Biochemist: Which surface does this nanobody cover on the Clp R domain of the Enterococcus faecalis chaperone ClpB?

The target is: IEKMTTTLQEAIAEAQKVAVTRQHQEIDIAHLWKIFLQPNHFGRNFYTDAGLDVDAFEREVDNALDEYPSVAGGNVQYGQNLSQNLFHLLQEADSLREEFQDEFLSTEIVLLALMKLKNYRLTKYLMQQGITEKELRKNIEEMRGG

The starting nanobody is: EVQLVESGGGLVQPGGSLRLSCAASGFTSGRYDIGWFRQAPGQEREFVALIDTSSGSTDYSDSARGRFTISRDNAKNTVYLQMNSLKPEDTGVYFCAAIEFLSLAQLEWKEYWGQGTQVTVSS

In silico complex, binder last:
Amino acid sequence: IEKMTTTLQEAIAEAQKVAVTRQHQEIDIAHLWKIFLQPNHFGRNFYTDAGLDVDAFEREVDNALDEYPSVAGGNVQYGQNLSQNLFHLLQEADSLREEFQDEFLSTEIVLLALMKLKNYRLTKYLMQQGITEKELRKNIEEMRGG
Amino acid sequence: EVQLVESGGGLVQPGGSLRLSCAASGFTSGRYDIGWFRQAPGQEREFVALIDTSSGSTDYSDSARGRFTISRDNAKNTVYLQMNSLKPEDTGVYFCAAIEFLSLAQLEWKEYWGQGTQVTVSS
């Protein structure tokens, strides 16, 4: 919750906007991934470099968002809390940050952390497409020059 | 204290236009999004449009896209919803809403709502 890069902070703020516009009370992993997969965002290149059909993955993210319950009412507030899944993801990401000896939690480390949540819908999708944690770690290390 | 005050509602014929205004005050941060939701009698409140006041980026619901335009007057701290080609199904109370980002590093933000302004589209 503390030392996130500016880029990651902005992505979470944009994910909150997705929750508001879709009338979802919580910000879930799918909301954040919707932002990561927008045109010209780092997440699209990250997955393309790993060999993923990113347009198909974006459709899977959209399907997850469509299944999240929309809530109406005069007293309902939107995007006020992180979901349990997103909270767990960020905890895994912080552990990975420490492992990589990073001072700040970065977008690529959050992207990698998804692979730790083996029962989560989007993780299962990625694994079915042949994406592995090991491959993503290698790509991150190559991106950082070894 | 944040206050959002809507104005510009009224009665209009199908095919007509209205311009809603939301006067915003009391934000303690320089970063917020402002937009509009609407609610017809007996219906759920639904999203209409949103503008990011720092970047100017906009979002619209499918029903609003192409007919409504959200904009901001930076000098007056006012957000407008220009509604064209109005249809009876656009009838409802239109609420201004804002999300103020207090601390992105600490994931702190607050949501505010106005009292609403009535829009009626009827022949």

Structural biologist: It covers the target's helical face from Gln9 to Thr21 and nearby loops, including Ala72 to Gly79. Numbering is sequential along each chain, not by antibody convention. All structures and binding outcomes here are computed predictions, not experimental measurements.

Biochemist: We compare each trial with the best design so far, the reference. What comes of changing isoleucine 99 to leucine and glutamate 111 to glutamine, both in CDR3?

Structural biologist: Computed binding goes up, and this becomes the reference. Leu99 keeps the target's Gln16 but lets go of Val20. Gln111, now uncharged, retains contact with target Gln77 and a hydrogen bond to the Tyr78 backbone, and also rests against Tyr78. Neither change can be credited alone.

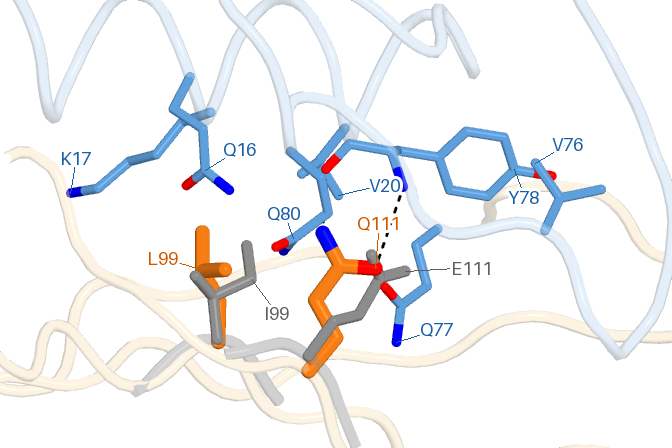
Glutamate 111 to glutamine and isoleucine 99 to leucine, old side chains gray and new orange, with target Gln16, Val20, Gln77 and Tyr78 in blue. These views use one predicted model apiece and draw its polar contacts as dashes; a bond that most other predictions lack is treated as absent in the text.

Biochemist: What about aspartate 52 to leucine in CDR2, with tryptophan 109 to tyrosine in CDR3?

Structural biologist: The modelled interface deteriorates sharply. In the reference, Asp52 forms a salt bridge with target Lys17, while Trp109 lies against Ile12, Gln16, Ile27 and Gln80 and hydrogen-bonds to the Gly79 backbone. The variant cannot be placed reliably, so its contacts are unknown.

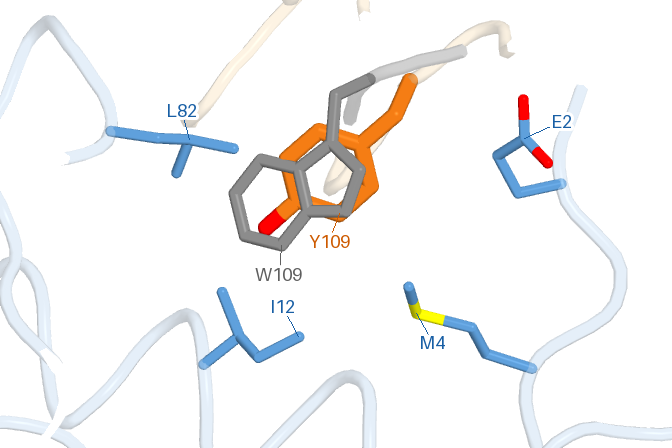
Tryptophan 109 to tyrosine, the old binder overlaid on the new pose, with target Glu2, Met4, Ile12 and Leu82.

Biochemist: And arginine 31 to aspartate in CDR1, with aspartate 59 to histidine in CDR2?

Structural biologist: Computed binding is about level, so the reference stays. Arg31's salt bridges to target Glu10 and Glu14 disappear, as does Asp59's contact with Thr21, and neither replacement engages steadily. Those bridges may matter little, or be offset by Arg31's closeness to the target's positive Lys17.

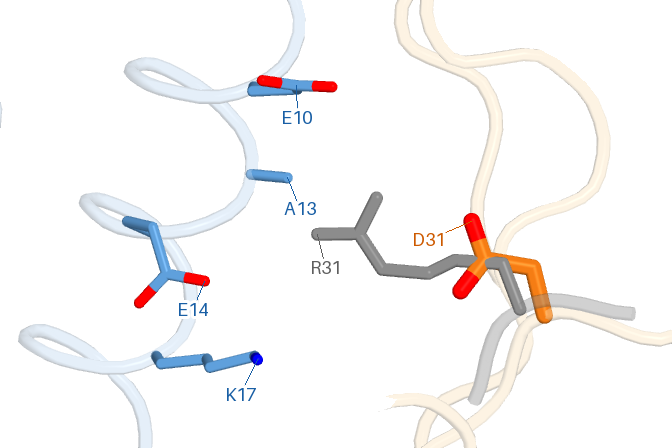
Arginine 31 to aspartate, with target Glu10, Glu14 and Lys17.

Biochemist: How does phenylalanine 101 to tyrosine, in CDR3, fare?

Structural biologist: It is a better predicted binder, and the new reference. Either ring sits on target Ala13, and the binder's Trp113 regains a contact with Tyr78 lost in the first trial. The hydroxyl may suit the polar surroundings, but the local contacts don't explain the gain.

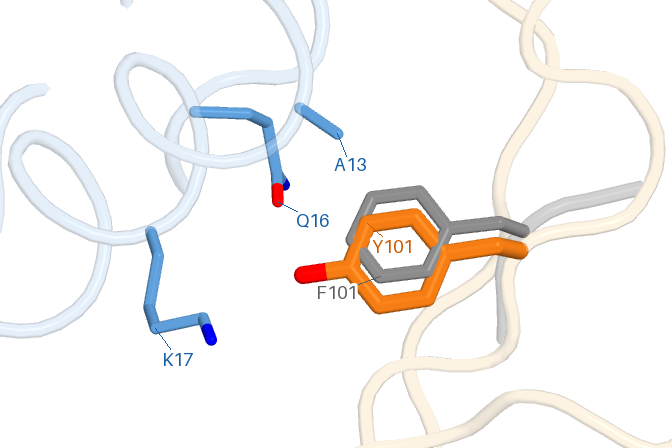
Phenylalanine 101 to tyrosine, beside target Ala13, Gln16 and Lys17.

Biochemist: What happens with leucine 99 to glutamine and tryptophan 109 to methionine?

Structural biologist: The modelled interaction gets weaker, and both are dropped. Residue 99 shifts from target Gln16 to Val20. Met109 still touches Gln16 but loses Ile27 and the hydrogen bond to Gly79. Methionine lacks tryptophan's broad ring and NH donor, a plausible cause, though the changes aren't separated.

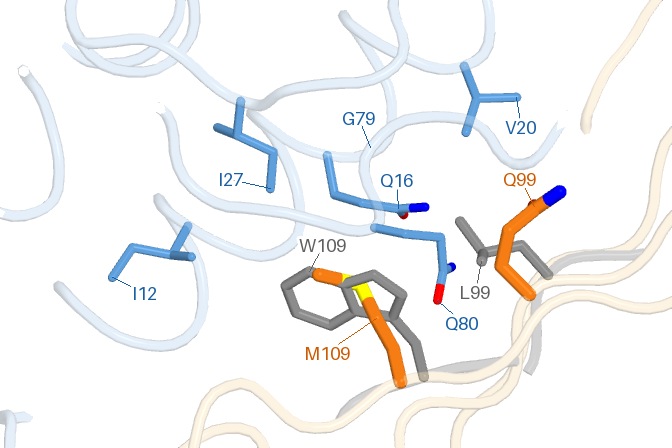
Tryptophan 109 to methionine and leucine 99 to glutamine, with target Gln16, Val20, Ile27 and Gly79.

Biochemist: And glutamine 111 to serine alone?

Structural biologist: Computed binding goes down steeply. Ser111 hydrogen-bonds to target Gln77 and Gln80, but gives up both the packing and the backbone bond with Tyr78, which the binder's Trp113 also leaves. Serine is probably too short to fill the space along this loop.

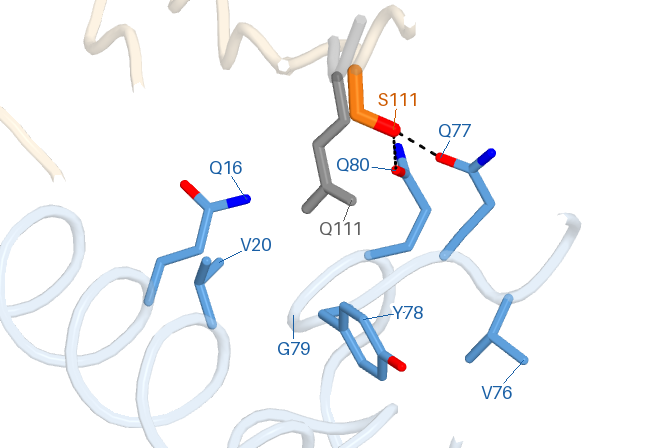
Glutamine 111 to serine, with target Gln77, Tyr78 and Gln80.

Biochemist: Elsewhere in CDR3, what of alanine 105 to threonine with leucine 107 to methionine?

Structural biologist: That is a poorer predicted binder. Where Ala105 only grazes the target, Thr105 meets Glu2 and hydrogen-bonds to Gln9. Met107 keeps target Ile12 and Leu82 but trades Met4 for Ile1. Meanwhile, the binder's Phe47 and Trp109 lose their hydrogen bonds to Gln23 and Gly79, which may outweigh the additions.

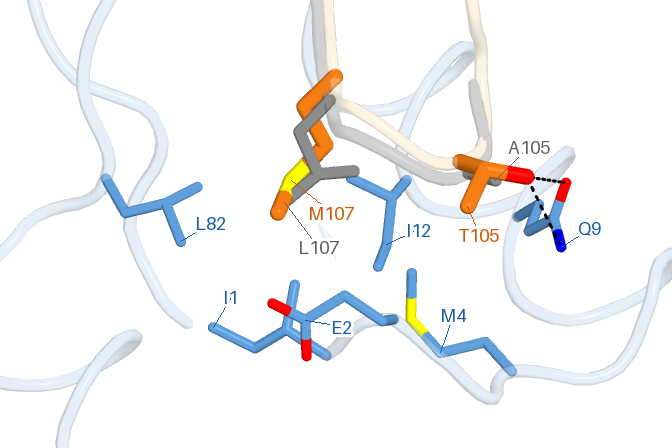
Leucine 107 to methionine and alanine 105 to threonine, with target Ile1, Glu2, Gln9 and Ile12.

Biochemist: Suppose we combine tryptophan 109 to tyrosine with glutamine 111 to serine?

Structural biologist: The modelled interaction gets far weaker. No trustworthy pose emerges to show what replaces the original hydrogen bonds to the target backbone at Gly79 and Tyr78. Ser111 alone is already very costly, so tyrosine's share is uncertain.

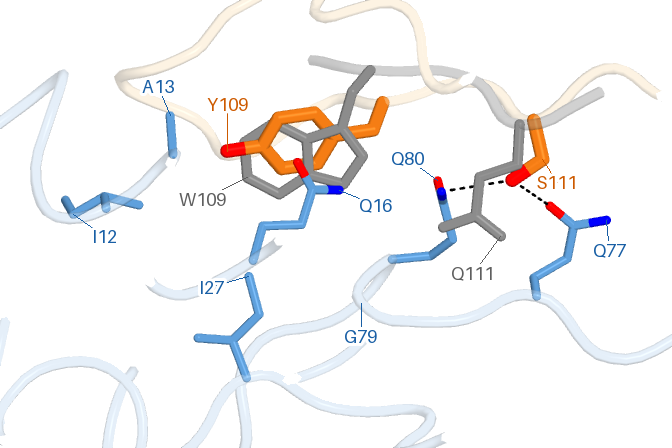
Tryptophan 109 to tyrosine and glutamine 111 to serine, with target Gln16, Ile27, Gln77 and Gly79.

Biochemist: What does leucine 107 to valine do?

Structural biologist: Computed binding goes down. Leu107 spans a hydrophobic patch of target Met4, Ile12 and Leu82, whereas the shorter valine reaches only Leu82. The binder's Tyr101 and Leu104 also lose Ala13, suggesting that leucine helps seat CDR3 on the helix.

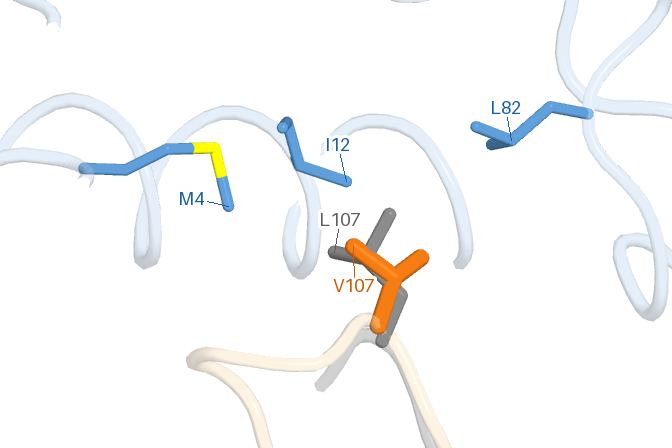
Leucine 107 to valine, with target Met4, Ile12 and Leu82.

Biochemist: And leucine 107 to tryptophan?

Structural biologist: The modelled interface deteriorates, so leucine stays. Tryptophan keeps target Ile12 and Leu82 and adds Ile27, Leu86 and Leu90, but loses Met4, and the binder's Asp33 loses its salt bridge to Lys17. Every replacement for Leu107 gives up Met4, so fit may matter more than bulk.

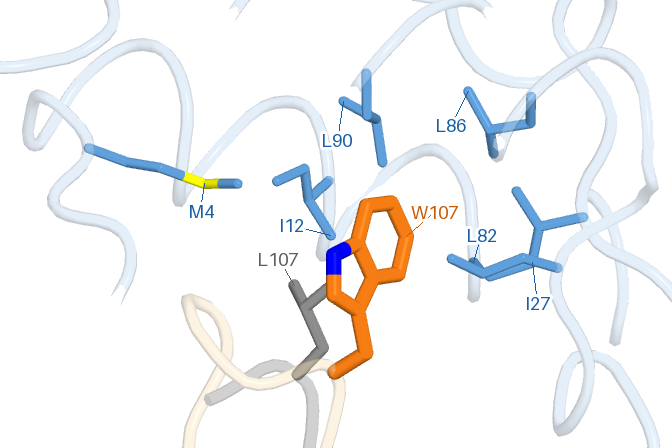
Leucine 107 to tryptophan, with target Met4, Ile12, Ile27, Leu82, Leu86 and Leu90.

Biochemist: How about aspartate 33 to phenylalanine in CDR1, with glutamine 111 to asparagine?

Structural biologist: The modelled interface improves, and both changes enter the reference. Phe33 replaces the salt bridge to target Lys17 with packing, presumably along the lysine's hydrocarbon stem. Asn111 keeps target Gln77, loses Tyr78 and hydrogen-bonds to Gln80. The binder's Tyr101 and Trp109 gain bonds to the backbone of Ala13 and Gln80, respectively. This trial alone cannot divide the credit.

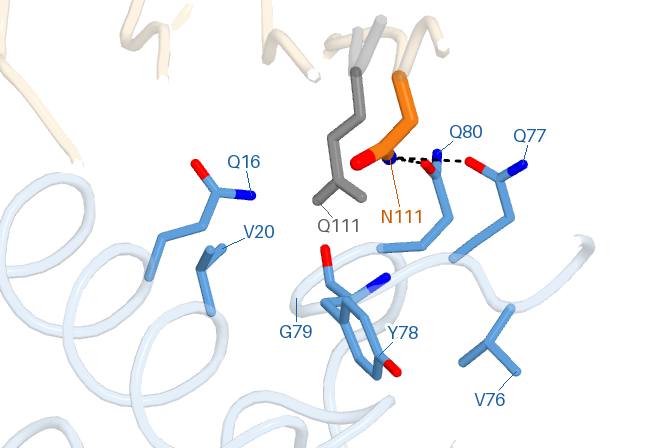
Glutamine 111 to asparagine, with target Gln77, Tyr78 and Gln80.

Biochemist: What follows from phenylalanine 33 to leucine?

Structural biologist: Computed binding is essentially unchanged, and Phe33 is retained. Leucine leans on target Lys17 as phenylalanine does, so a nonpolar side chain seems sufficient, with or without a ring.

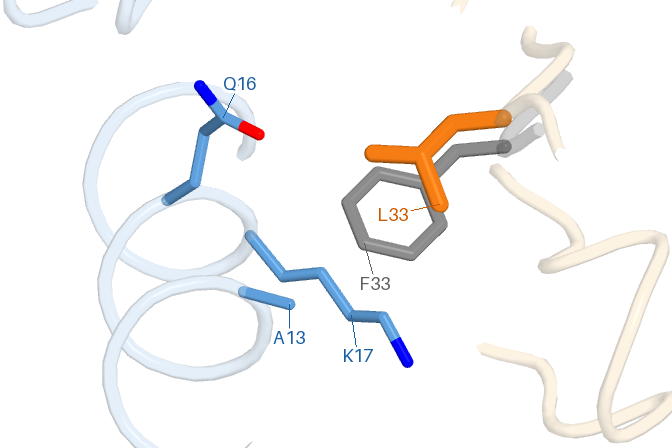
Phenylalanine 33 to leucine, with target Ala13, Gln16 and Lys17.

Biochemist: And leucine 50 to glutamine in CDR2, with asparagine 111 to leucine?

Structural biologist: It is a much poorer predicted binder, and it docks differently. Residue 50 leaves target Thr21 for Gln84 and Phe87, while residue 111 leaves Gln77 and Gln80 for Glu2, Leu90 and Asp94. Reversing the polarity at both positions may spoil the original fit, though either change could be responsible.

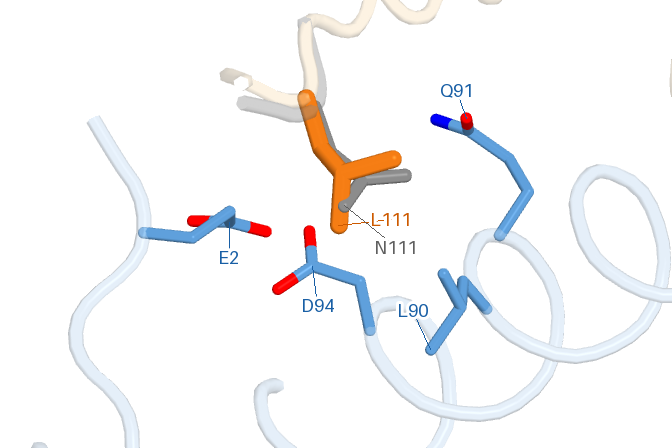
Asparagine 111 to leucine, the old binder overlaid on the new pose, with target Glu2, Leu90 and Asp94.

Biochemist: What about asparagine 111 to glutamine?

Structural biologist: The modelled interaction gets stronger, making this the reference. Longer by one methylene, Gln111 recovers the packing and backbone bond with target Tyr78 while keeping Gln77 and the bond to Gln80. Only Phe33 now distinguishes this design from the reference that introduced Tyr101, so the earlier paired gain points to phenylalanine.

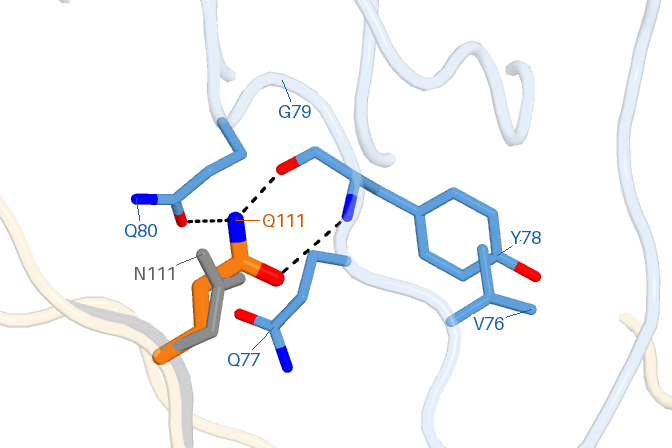
Asparagine 111 to glutamine, with target Gln77, Tyr78 and Gln80.

Biochemist: Which design is best overall?

Structural biologist: This one, a far better predicted binder than the start, with a confidently modelled interface. It carries aspartate 33 to phenylalanine, isoleucine 99 to leucine, phenylalanine 101 to tyrosine and glutamate 111 to glutamine.

Its sequence is: EVQLVESGGGLVQPGGSLRLSCAASGFTSGRYFIGWFRQAPGQEREFVALIDTSSGSTDYSDSARGRFTISRDNAKNTVYLQMNSLKPEDTGVYFCAALEYLSLAQLEWKQYWGQGTQVTVSS

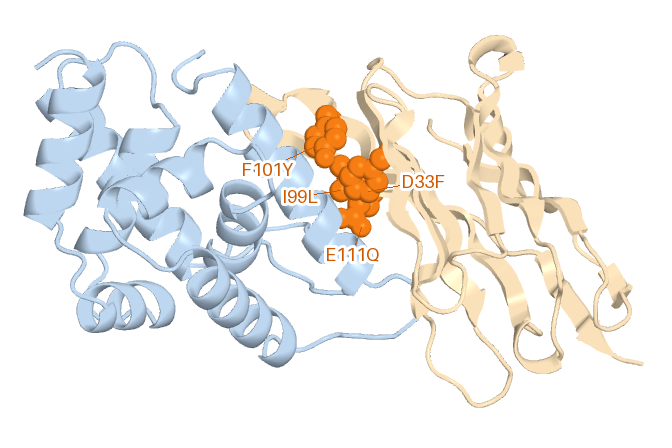
The whole final complex, target pale blue and binder pale orange, with side chains that differ from the start as orange spheres.

Biochemist: So what does this target want from a binder?

Structural biologist: Along the target helix, the predictions favor a nonpolar residue at binder position 33 against Lys17, and tyrosine at 101 over Ala13 and Gln16. They favor leucine at 107 for Met4 and Ile12, and glutamine at 111 to reach the Tyr78 backbone and Gln80. Trp109 seems worth keeping against target Gln16, Ile27 and the loop backbone, though it is never changed alone. The framework's Phe37, Phe47 and Trp113, all unvaried, cover target Val20, Thr21, Gln23 and Tyr78.

The predictions argue against serine at 111, against shrinking or enlarging Leu107, and against pairing a polar residue at 50 with a nonpolar one at 111. They favor side chains of matching length and chemistry over those that simply touch more of the target.